Mutating a minibinder against a dienelactone hydrolase domain

A tryptophan in a loop near the target's C-terminus offers a binder a broad aromatic face, with backbone groups alongside for hydrogen bonding. The target is a dienelactone hydrolase domain-containing protein from Burkholderiaceae, and the binder is a 68-residue minibinder.

Target sequence: MNAPISAPDTFDITVEGITHDVYRHDVSRQDGIRARILMFPDFDGAASSGAARLAHAYSRTCGAEVLLTDLYGKVDKPDGYDQRADSVIRHAHSHPLETRRRLVSMAAALADQWRARGPLITLGFCFGGTLAFELARADRSISSAISIHGDPSTEAPISMGSTNAEFTMIQGSRDPLIPTESISSYTRECDDAQARWQLIVLGHARHSFTKKEMAGSNWAMRYDAHADEMARAHAAAIVGLHVSRHE

Starting binder: MSKEEKVKKEVEEIEDIEEAEAFQGKNFVYVLAKSNDDSDDGRPRMLLFKVPVNDEEVKHIEEFDLRL

The predicted pose of the binder on its target:
Amino acid sequence: MNAPISAPDTFDITVEGITHDVYRHDVSRQDGIRARILMFPDFDGAASSGAARLAHAYSRTCGAEVLLTDLYGKVDKPDGYDQRADSVIRHAHSHPLETRRRLVSMAAALADQWRARGPLITLGFCFGGTLAFELARADRSISSAISIHGDPSTEAPISMGSTNAEFTMIQGSRDPLIPTESISSYTRECDDAQARWQLIVLGHARHSFTKKEMAGSNWAMRYDAHADEMARAHAAAIVGLHVSRHE
Amino acid sequence: MSKEEKVKKEVEEIEDIEEAEAFQGKNFVYVLAKSNDDSDDGRPRMLLFKVPVNDEEVKHIEEFDLRL
Repeated sequence: MNAPISAPDTFDITVEGITHDVYRHDVSRQDGIRARILMFPDFDGAASSGAARLAHAYSRTCGAEVLLTDLYGKVDKPDGYDQRADSVIRHAHSHPLETRRRLVSMAAALADQWRARGPLITLGFCFGGTLAFELARADRSISSAISIHGDPSTEAPISMGSTNAEFTMIQGSRDPLIPTESISSYTRECDDAQARWQLIVLGHARHSFTKKEMAGSNWAMRYDAHADEMARAHAAAIVGLHVSRHE
Repeated sequence: MSKEEKVKKEVEEIEDIEEAEAFQGKNFVYVLAKSNDDSDDGRPRMLLFKVPVNDEEVKHIEEFDLRL
């Protein structure tokens, strides 16, 4: 018989005048050293059922405490892809240093909220993958950053020694929405900065392969249950290594 | 004709696009398409169109240059 699944709890933080909901998912609740995963969702935001499902799945599979949040804040959440989502996403891409400072402030506001004491890892999906990487570029307490079908590139590449993070991009081989140049830019940036990096390409997967809401196919975005499971398996292996090295 | 097909047809009549495909969300029908033009920074220009599910005449089409 499987153990009962704990419901997430919710709290908030206020950063630079914006209040953000934070959703805790800690399925295993085991004692000892276990990872702290700061998770950023796709454009639907942290309140979406899809984001909650992913947070639960990664908490269980990685044996980690997951804190799920977004840049939209509590008050002005988008309704599907709308002007709010479009504006936030475009601003983040155009202003990477400002975005990093804001994300660092959010991570700092969360510092006393973690129940787990293991390595701090960022994880993100689509736009959230961009945020996971941008935070890891600026916050030396991040030991690993994982981006799943996200744009890994930045207008402000890191310098040698500016980060402690290992970067992992998990990409679908048939994802037409993340440009090849963005991927090349990421690998060049990490090589030039001597940062550890990985690129894991999942055959046949398209954009948003983790999003069950995309079960109906279109040419660019499609849920792929096998790729979704493989992404979780890779993340669990990465998290496990960082936990064991944290000792 | 399905709502998705109707919306796709209307969008194709008002924009020079290719590879258009419609899909339905909770409150909106969406069309994702490639623009024949690149964006200002040289990235491929992807367009997202959005029409309320209750807009039977397809009169309220919102367009975004999609960024991820």

The tryptophan is the target's W219, and the binder's E19, L32, K34 and M46 gather around it. The binder's L48, F64 and L66 lie against the target's Y81, while its last residues, R67 and L68, reach toward the target's H93 and C126. All structures and effects here are computed, not measured, with each outcome coming from a comparison of predicted interfaces. Every trial mutates the best binder so far, called the reference, which is initially the starting design.

Trial 1, P44L, leaves predicted binding about the same. The binder's loop proline only grazes the target's P179, whereas leucine reaches the target's P176 and W219. The added hydrophobic contact brings no clear benefit, and proline stays.

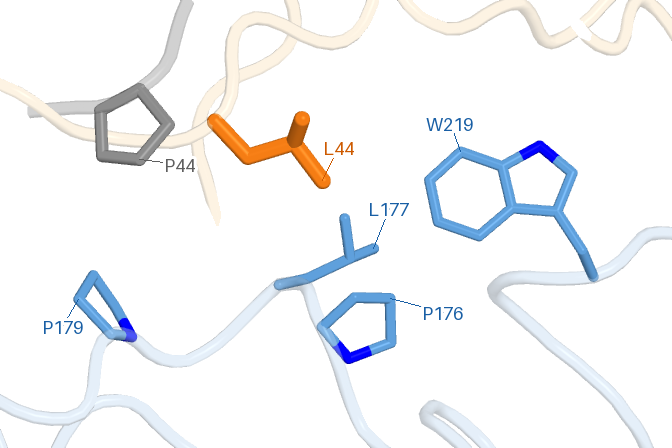
P44L, with the binder's old side chain in gray, its new one in orange, and the target's P176, L177, P179 and W219 in blue. Each close-up shows one of several predicted models, with close polar atoms joined by dashes; the discussion ignores those that don't recur across predictions.

Trial 2 pairs E19M with R67D and is predicted to destabilize the complex. In the reference, loop residue E19 rests on the target's W219 and hydrogen-bonds to it through the backbone. R67 lies along the target's I89, R90 and H93, hydrogen-bonds to H93 and forms a salt bridge with the target's D151. The variant cannot be placed with confidence. A short, negative side chain facing D151 is a plausible cause, but E19M may contribute.

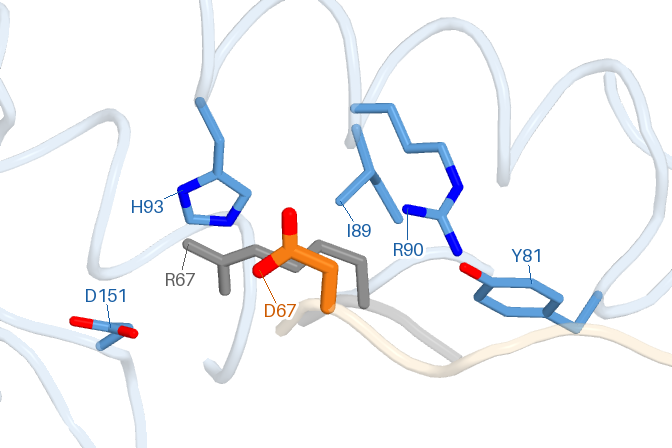
R67D beside the target's Y81, I89, R90, H93 and D151.

Trial 3, L66Q, gives a large predicted loss. The leucine, in the binder's C-terminal tail, sits against the target's Y81, and with glutamine there is no reliable pose. Presumably a polar amide is a poor substitute for hydrocarbon next to that aromatic ring.

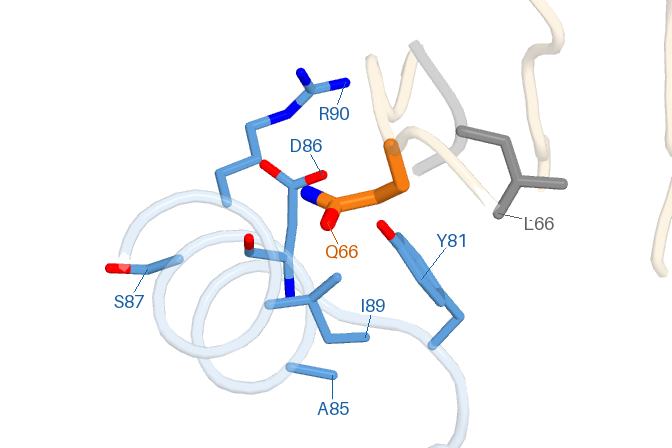
L66Q laid onto the reference pose, near the target's Y81, D86, I89 and R90.

Trial 4 combines F28V and A33I, and the result is expected to be a weaker binder. Both lie in the second strand, where F28 leans on the target's D79 and A33 just brushes its W219. The variant's placement is uncertain, so lost contact at 28 cannot be told apart from possible crowding at 33.

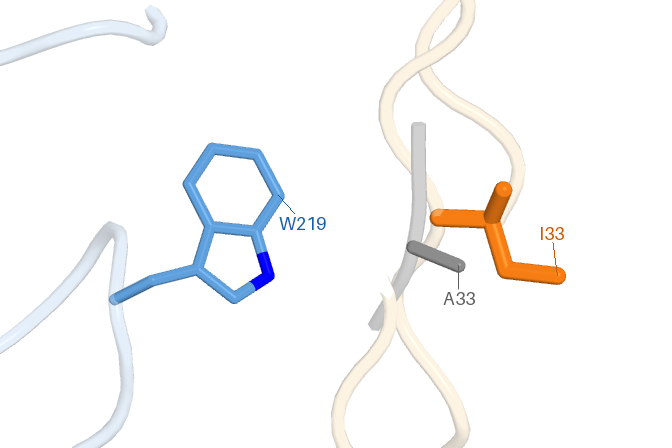
A33I next to the target's W219.

In trial 5, K34V is expected to hurt. The second-strand lysine lies against the target's W219, and the valine variant has no dependable pose. A long, positively charged side chain suits a tryptophan ring, and valine probably lacks the reach, the charge or both.

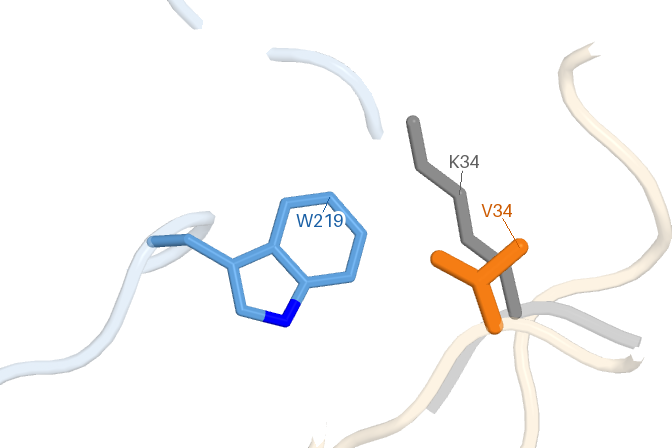
K34V and the target's W219.

Trial 6 brings Y30F, L32Q and L66Y, with little net change in predicted binding. In the second strand, position 30 loses its light touch on the target's G80 and Y81, and position 32 trades contact with the target's W219 for a hydrogen bond to its N218. Tyrosine at 66 keeps the target's Y81 and also reaches its F43, L177 and M221. Other contacts shift too, and the binder's K50 loses its hydrogen bonds to the target backbone. Gains and losses may cancel, though a large aromatic evidently can fit at 66 in this company. The reference is still the starting design.

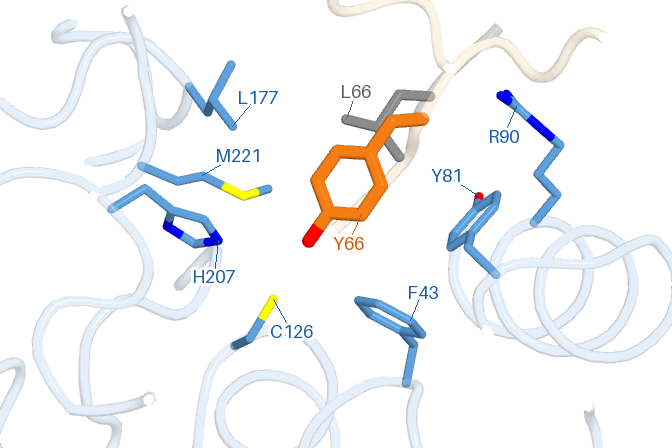
L66Y among the target's F43, Y81, L177 and M221.

Trial 7 introduces G25D, F28N and K34R, and this variant is predicted to bind more tightly. Asparagine at 28 hydrogen-bonds to the target's D79, arguably a better partner for a carboxylate than a phenyl ring, and the binder's Y30 gains a hydrogen bond to the backbone of the target's Y81. The other changes look less helpful. Position 25, in the first strand and previously without a steady contact, now puts a negative charge near the target's D44, and R34 only skims the target's W219. The new hydrogen bonds may explain the gain, but no mutation is isolated. All three enter the reference.

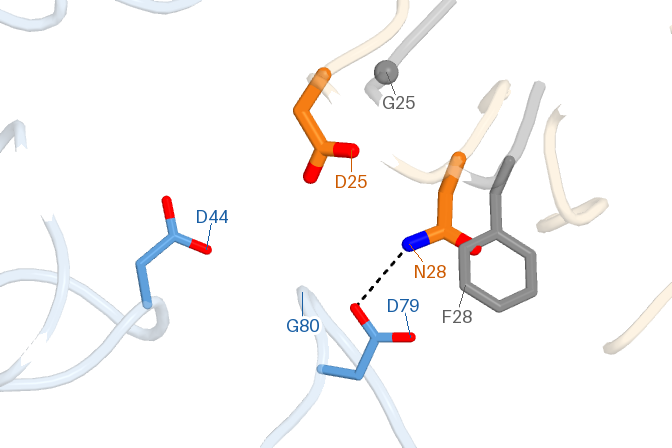
F28N and G25D near the target's D44, D79 and G80.

Trial 8, E63K, is predicted to be roughly neutral. Neither side chain at this fourth-strand position makes steady contact with the target, which may be why reversing the charge matters so little. The backbone hydrogen bond from the binder's R67 to the target's Y81 drops out, and the mutation is not kept.

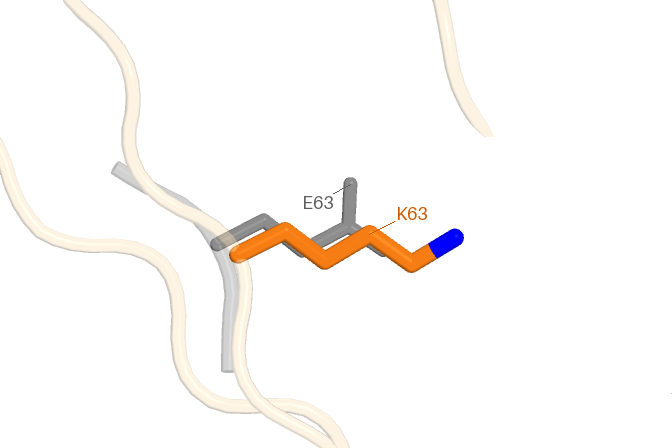
E63K, with no target residue close enough to be drawn.

With L66N in trial 9, the design is predicted to bind far more weakly. Leucine's contact with the target's Y81 again gives way to an uncertain pose. Two amides of different lengths have now fared badly on their own, while tyrosine was tolerated alongside other mutations, suggesting that this position needs a substantial nonpolar surface.

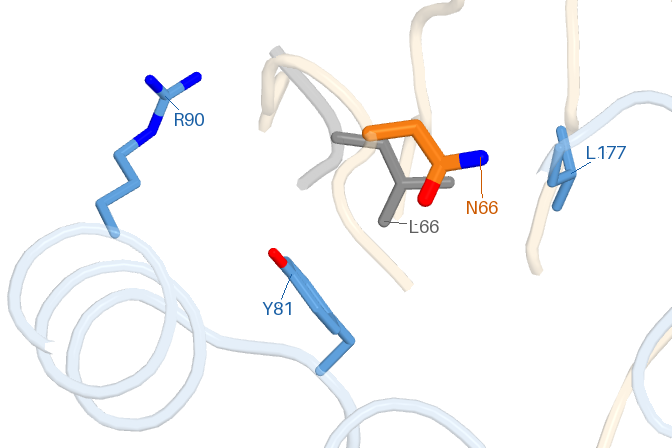
L66N near the target's Y81, R90 and L177.

Trial 10, L32F with K50A, is predicted to destabilize the complex severely. The binder's L32 contacts the target's W219, and K50, in the third strand, hydrogen-bonds to the backbone of the target's D79 and Y81. No trustworthy pose emerges. Alanine cannot make those bonds, and phenylalanine may crowd the tryptophan. Since the K50 bonds also vanished in trial 6 without a net penalty, their loss may not be the whole explanation.

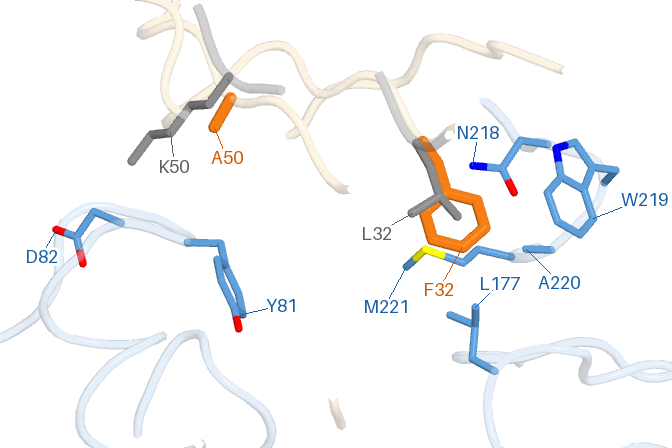
L32F and K50A with the target's Y81, D82, L177, N218 and W219.

In trial 11, M46H produces a predicted gain. Histidine touches the same target residues from the third strand as methionine did, L177 and W219. Elsewhere the binder's F23 picks up the target's N218, and its L32 gains a backbone hydrogen bond to W219. A compact, flat ring may seat better against the tryptophan and let neighboring strands settle. The gain belongs to this mutation alone, and H46 is carried forward.

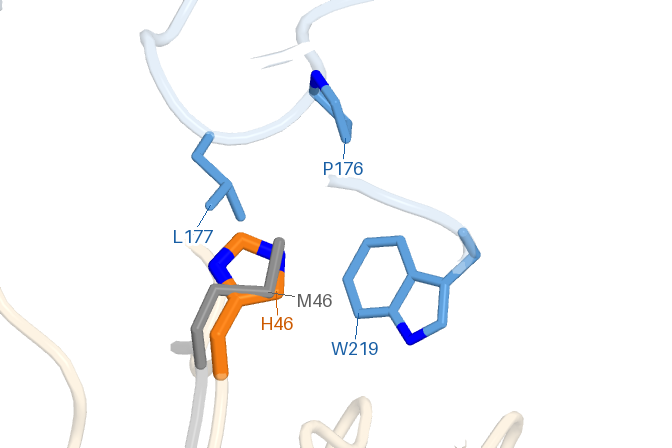
M46H beside the target's P176, L177 and W219.

Trial 12 tests L32I and R67K, which together make no appreciable difference to predicted binding. Isoleucine keeps contact with the target's N218 and W219 and adds its L177, but loses the backbone hydrogen bond. Lysine still lies along the target's I89, R90 and H93, though without the hydrogen bond to H93 or the salt bridge to the target's D151. That bridge seems dispensable here, unless isoleucine compensates. The reference is unchanged.

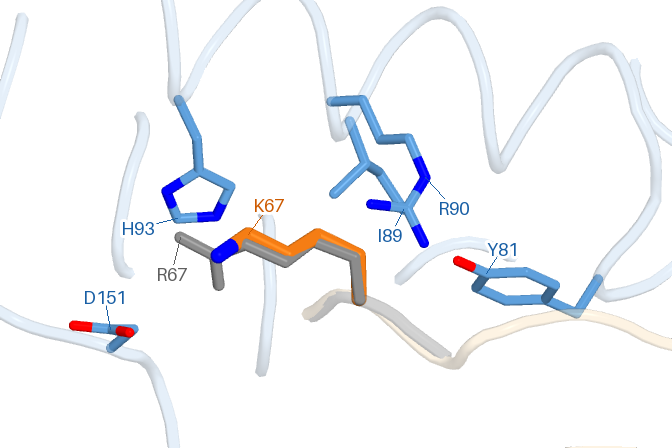
R67K with the target's Y81, I89, R90, H93 and D151.

Trial 13 couples E19D with V53K and is expected to help. Aspartate preserves both the packing and the backbone hydrogen bond that glutamate made with the target's W219. Loop position 53 has no steady target contact before or after, and the binder's L32 loses its backbone bond to W219. The contacts do not explain this gain. Both mutations join the reference.

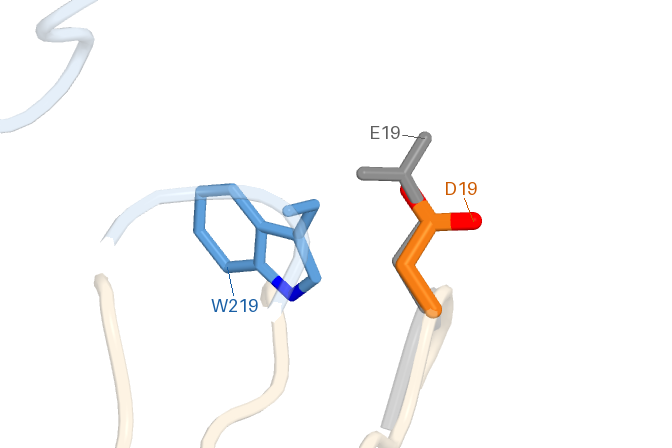
E19D against the target's W219.

Trial 14, L32I with L68V, is predicted to stabilize the complex. Isoleucine touches the target's N218 as well as W219. The terminal valine retains leucine's contacts with the target's C126, L177 and H207 and its backbone hydrogen bond to the target's H93. The binder's L66 now reaches L177, and its R43 regains interactions seen at the start, a salt bridge to the target's D151 and a hydrogen bond to its S182. A smaller terminal residue may let the tail seat better, but L32I was only ever tried with a partner, so the credit cannot be divided. Both are kept.

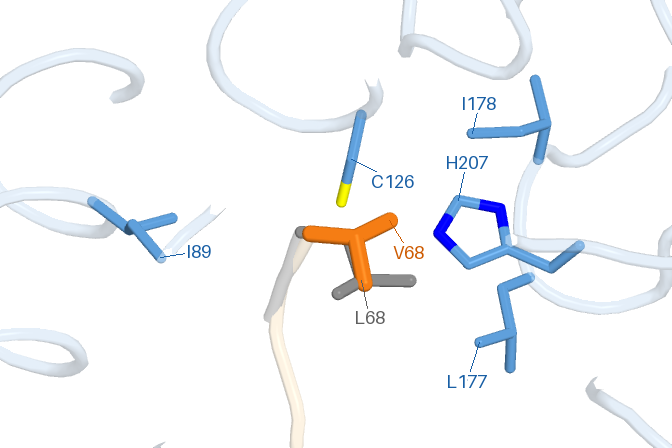
L68V among the target's I89, C126, L177, I178 and H207.

Trial 15 combines P52K, E63K and R67K, and predicted binding holds about level. Lysine at 52, in the third strand, comes just within reach of the target's D79, while 63 remains out of contact. K67 again keeps arginine's packing but loses its side-chain bonds to the target's H93 and D151, and the binder's R43 lets go of the target's D151, P179 and S182. With no clear cost, this suggests that the salt bridges matter less than having a long, compatible side chain at 67. None of these mutations is retained.

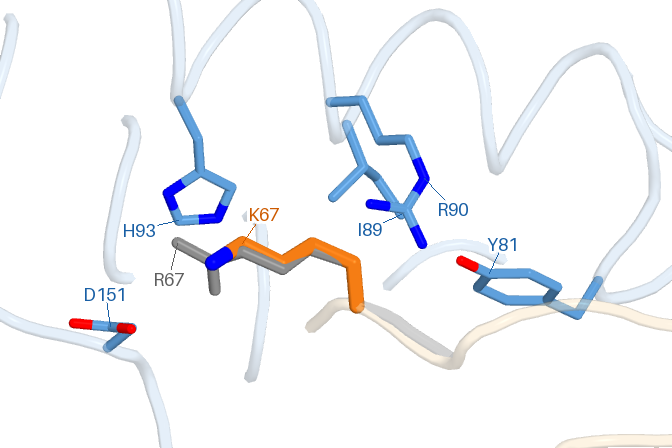
R67K near the target's Y81, I89, R90, H93 and D151.

In trial 16, D25E and N28Y leave the predicted stability of the complex essentially unchanged. Glutamate contacts the target's M214 and relieves the close approach to its D44. Tyrosine keeps a hydrogen bond to the target's D79 and also rests against it. However, the binder's Q24 loses its packing and backbone pairing with the target's A215, and its N27 loses a hydrogen bond to D79. These exchanges may offset one another, and the reference stands.

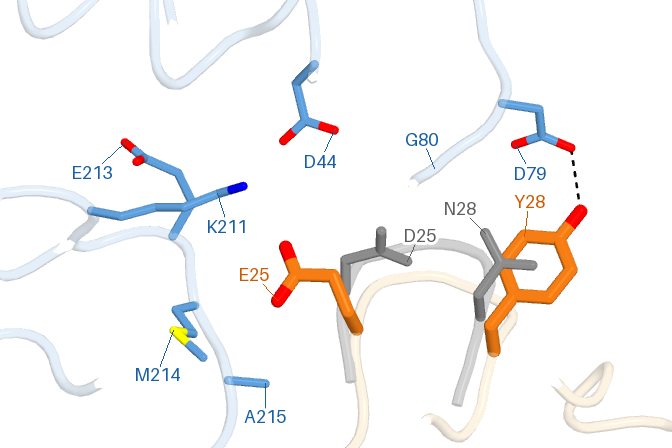
D25E and N28Y near the target's D44, D79, M214 and A215.

The best design overall is the one from trial 14, carrying E19D, G25D, F28N, L32I, K34R, M46H, V53K and L68V. It has a confidently modelled interface and is predicted to bind far more tightly than the starting design.

Final binder: MSKEEKVKKEVEEIEDIEDAEAFQDKNNVYVIARSNDDSDDGRPRHLLFKVPKNDEEVKHIEEFDLRV

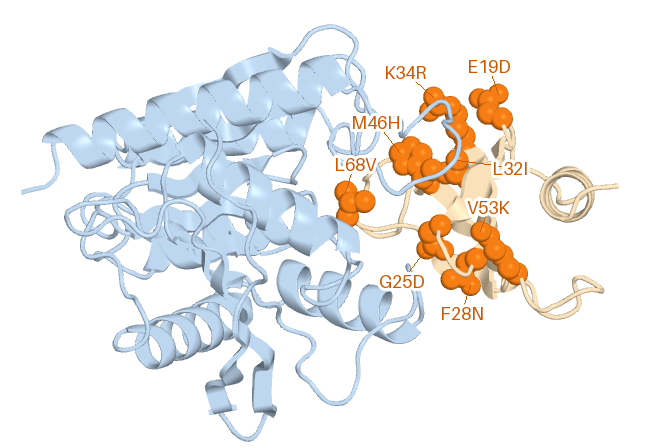
The final complex, with the target in pale blue, the binder in pale orange and the side chains that differ from the start as orange spheres.

For this target, the predictions favor a binder that covers both W219 and Y81. Around the target's W219, they favor histidine at binder position 46, the only gain traced to a single mutation, and a long basic side chain at 34. Isoleucine at 32 and aspartate at 19 also fit, each having arrived with another mutation. Around the target's Y81, the clearest need is a sizable hydrophobic residue at 66, with L48 and F64 present throughout, though never varied. The target's D79 and nearby backbone appear to suit hydrogen-bond donors such as the binder's N28, Y30 and K50. At the tail, the predictions accept arginine or lysine at 67 and a compact aliphatic residue at 68, against the target's C126, L177 and H207. They argue most strongly against glutamine or asparagine at 66, and also against valine at 34. The pairs L32F with K50A, E19M with R67D, and F28V with A33I are disfavored as well, although which member of each does the damage remains open.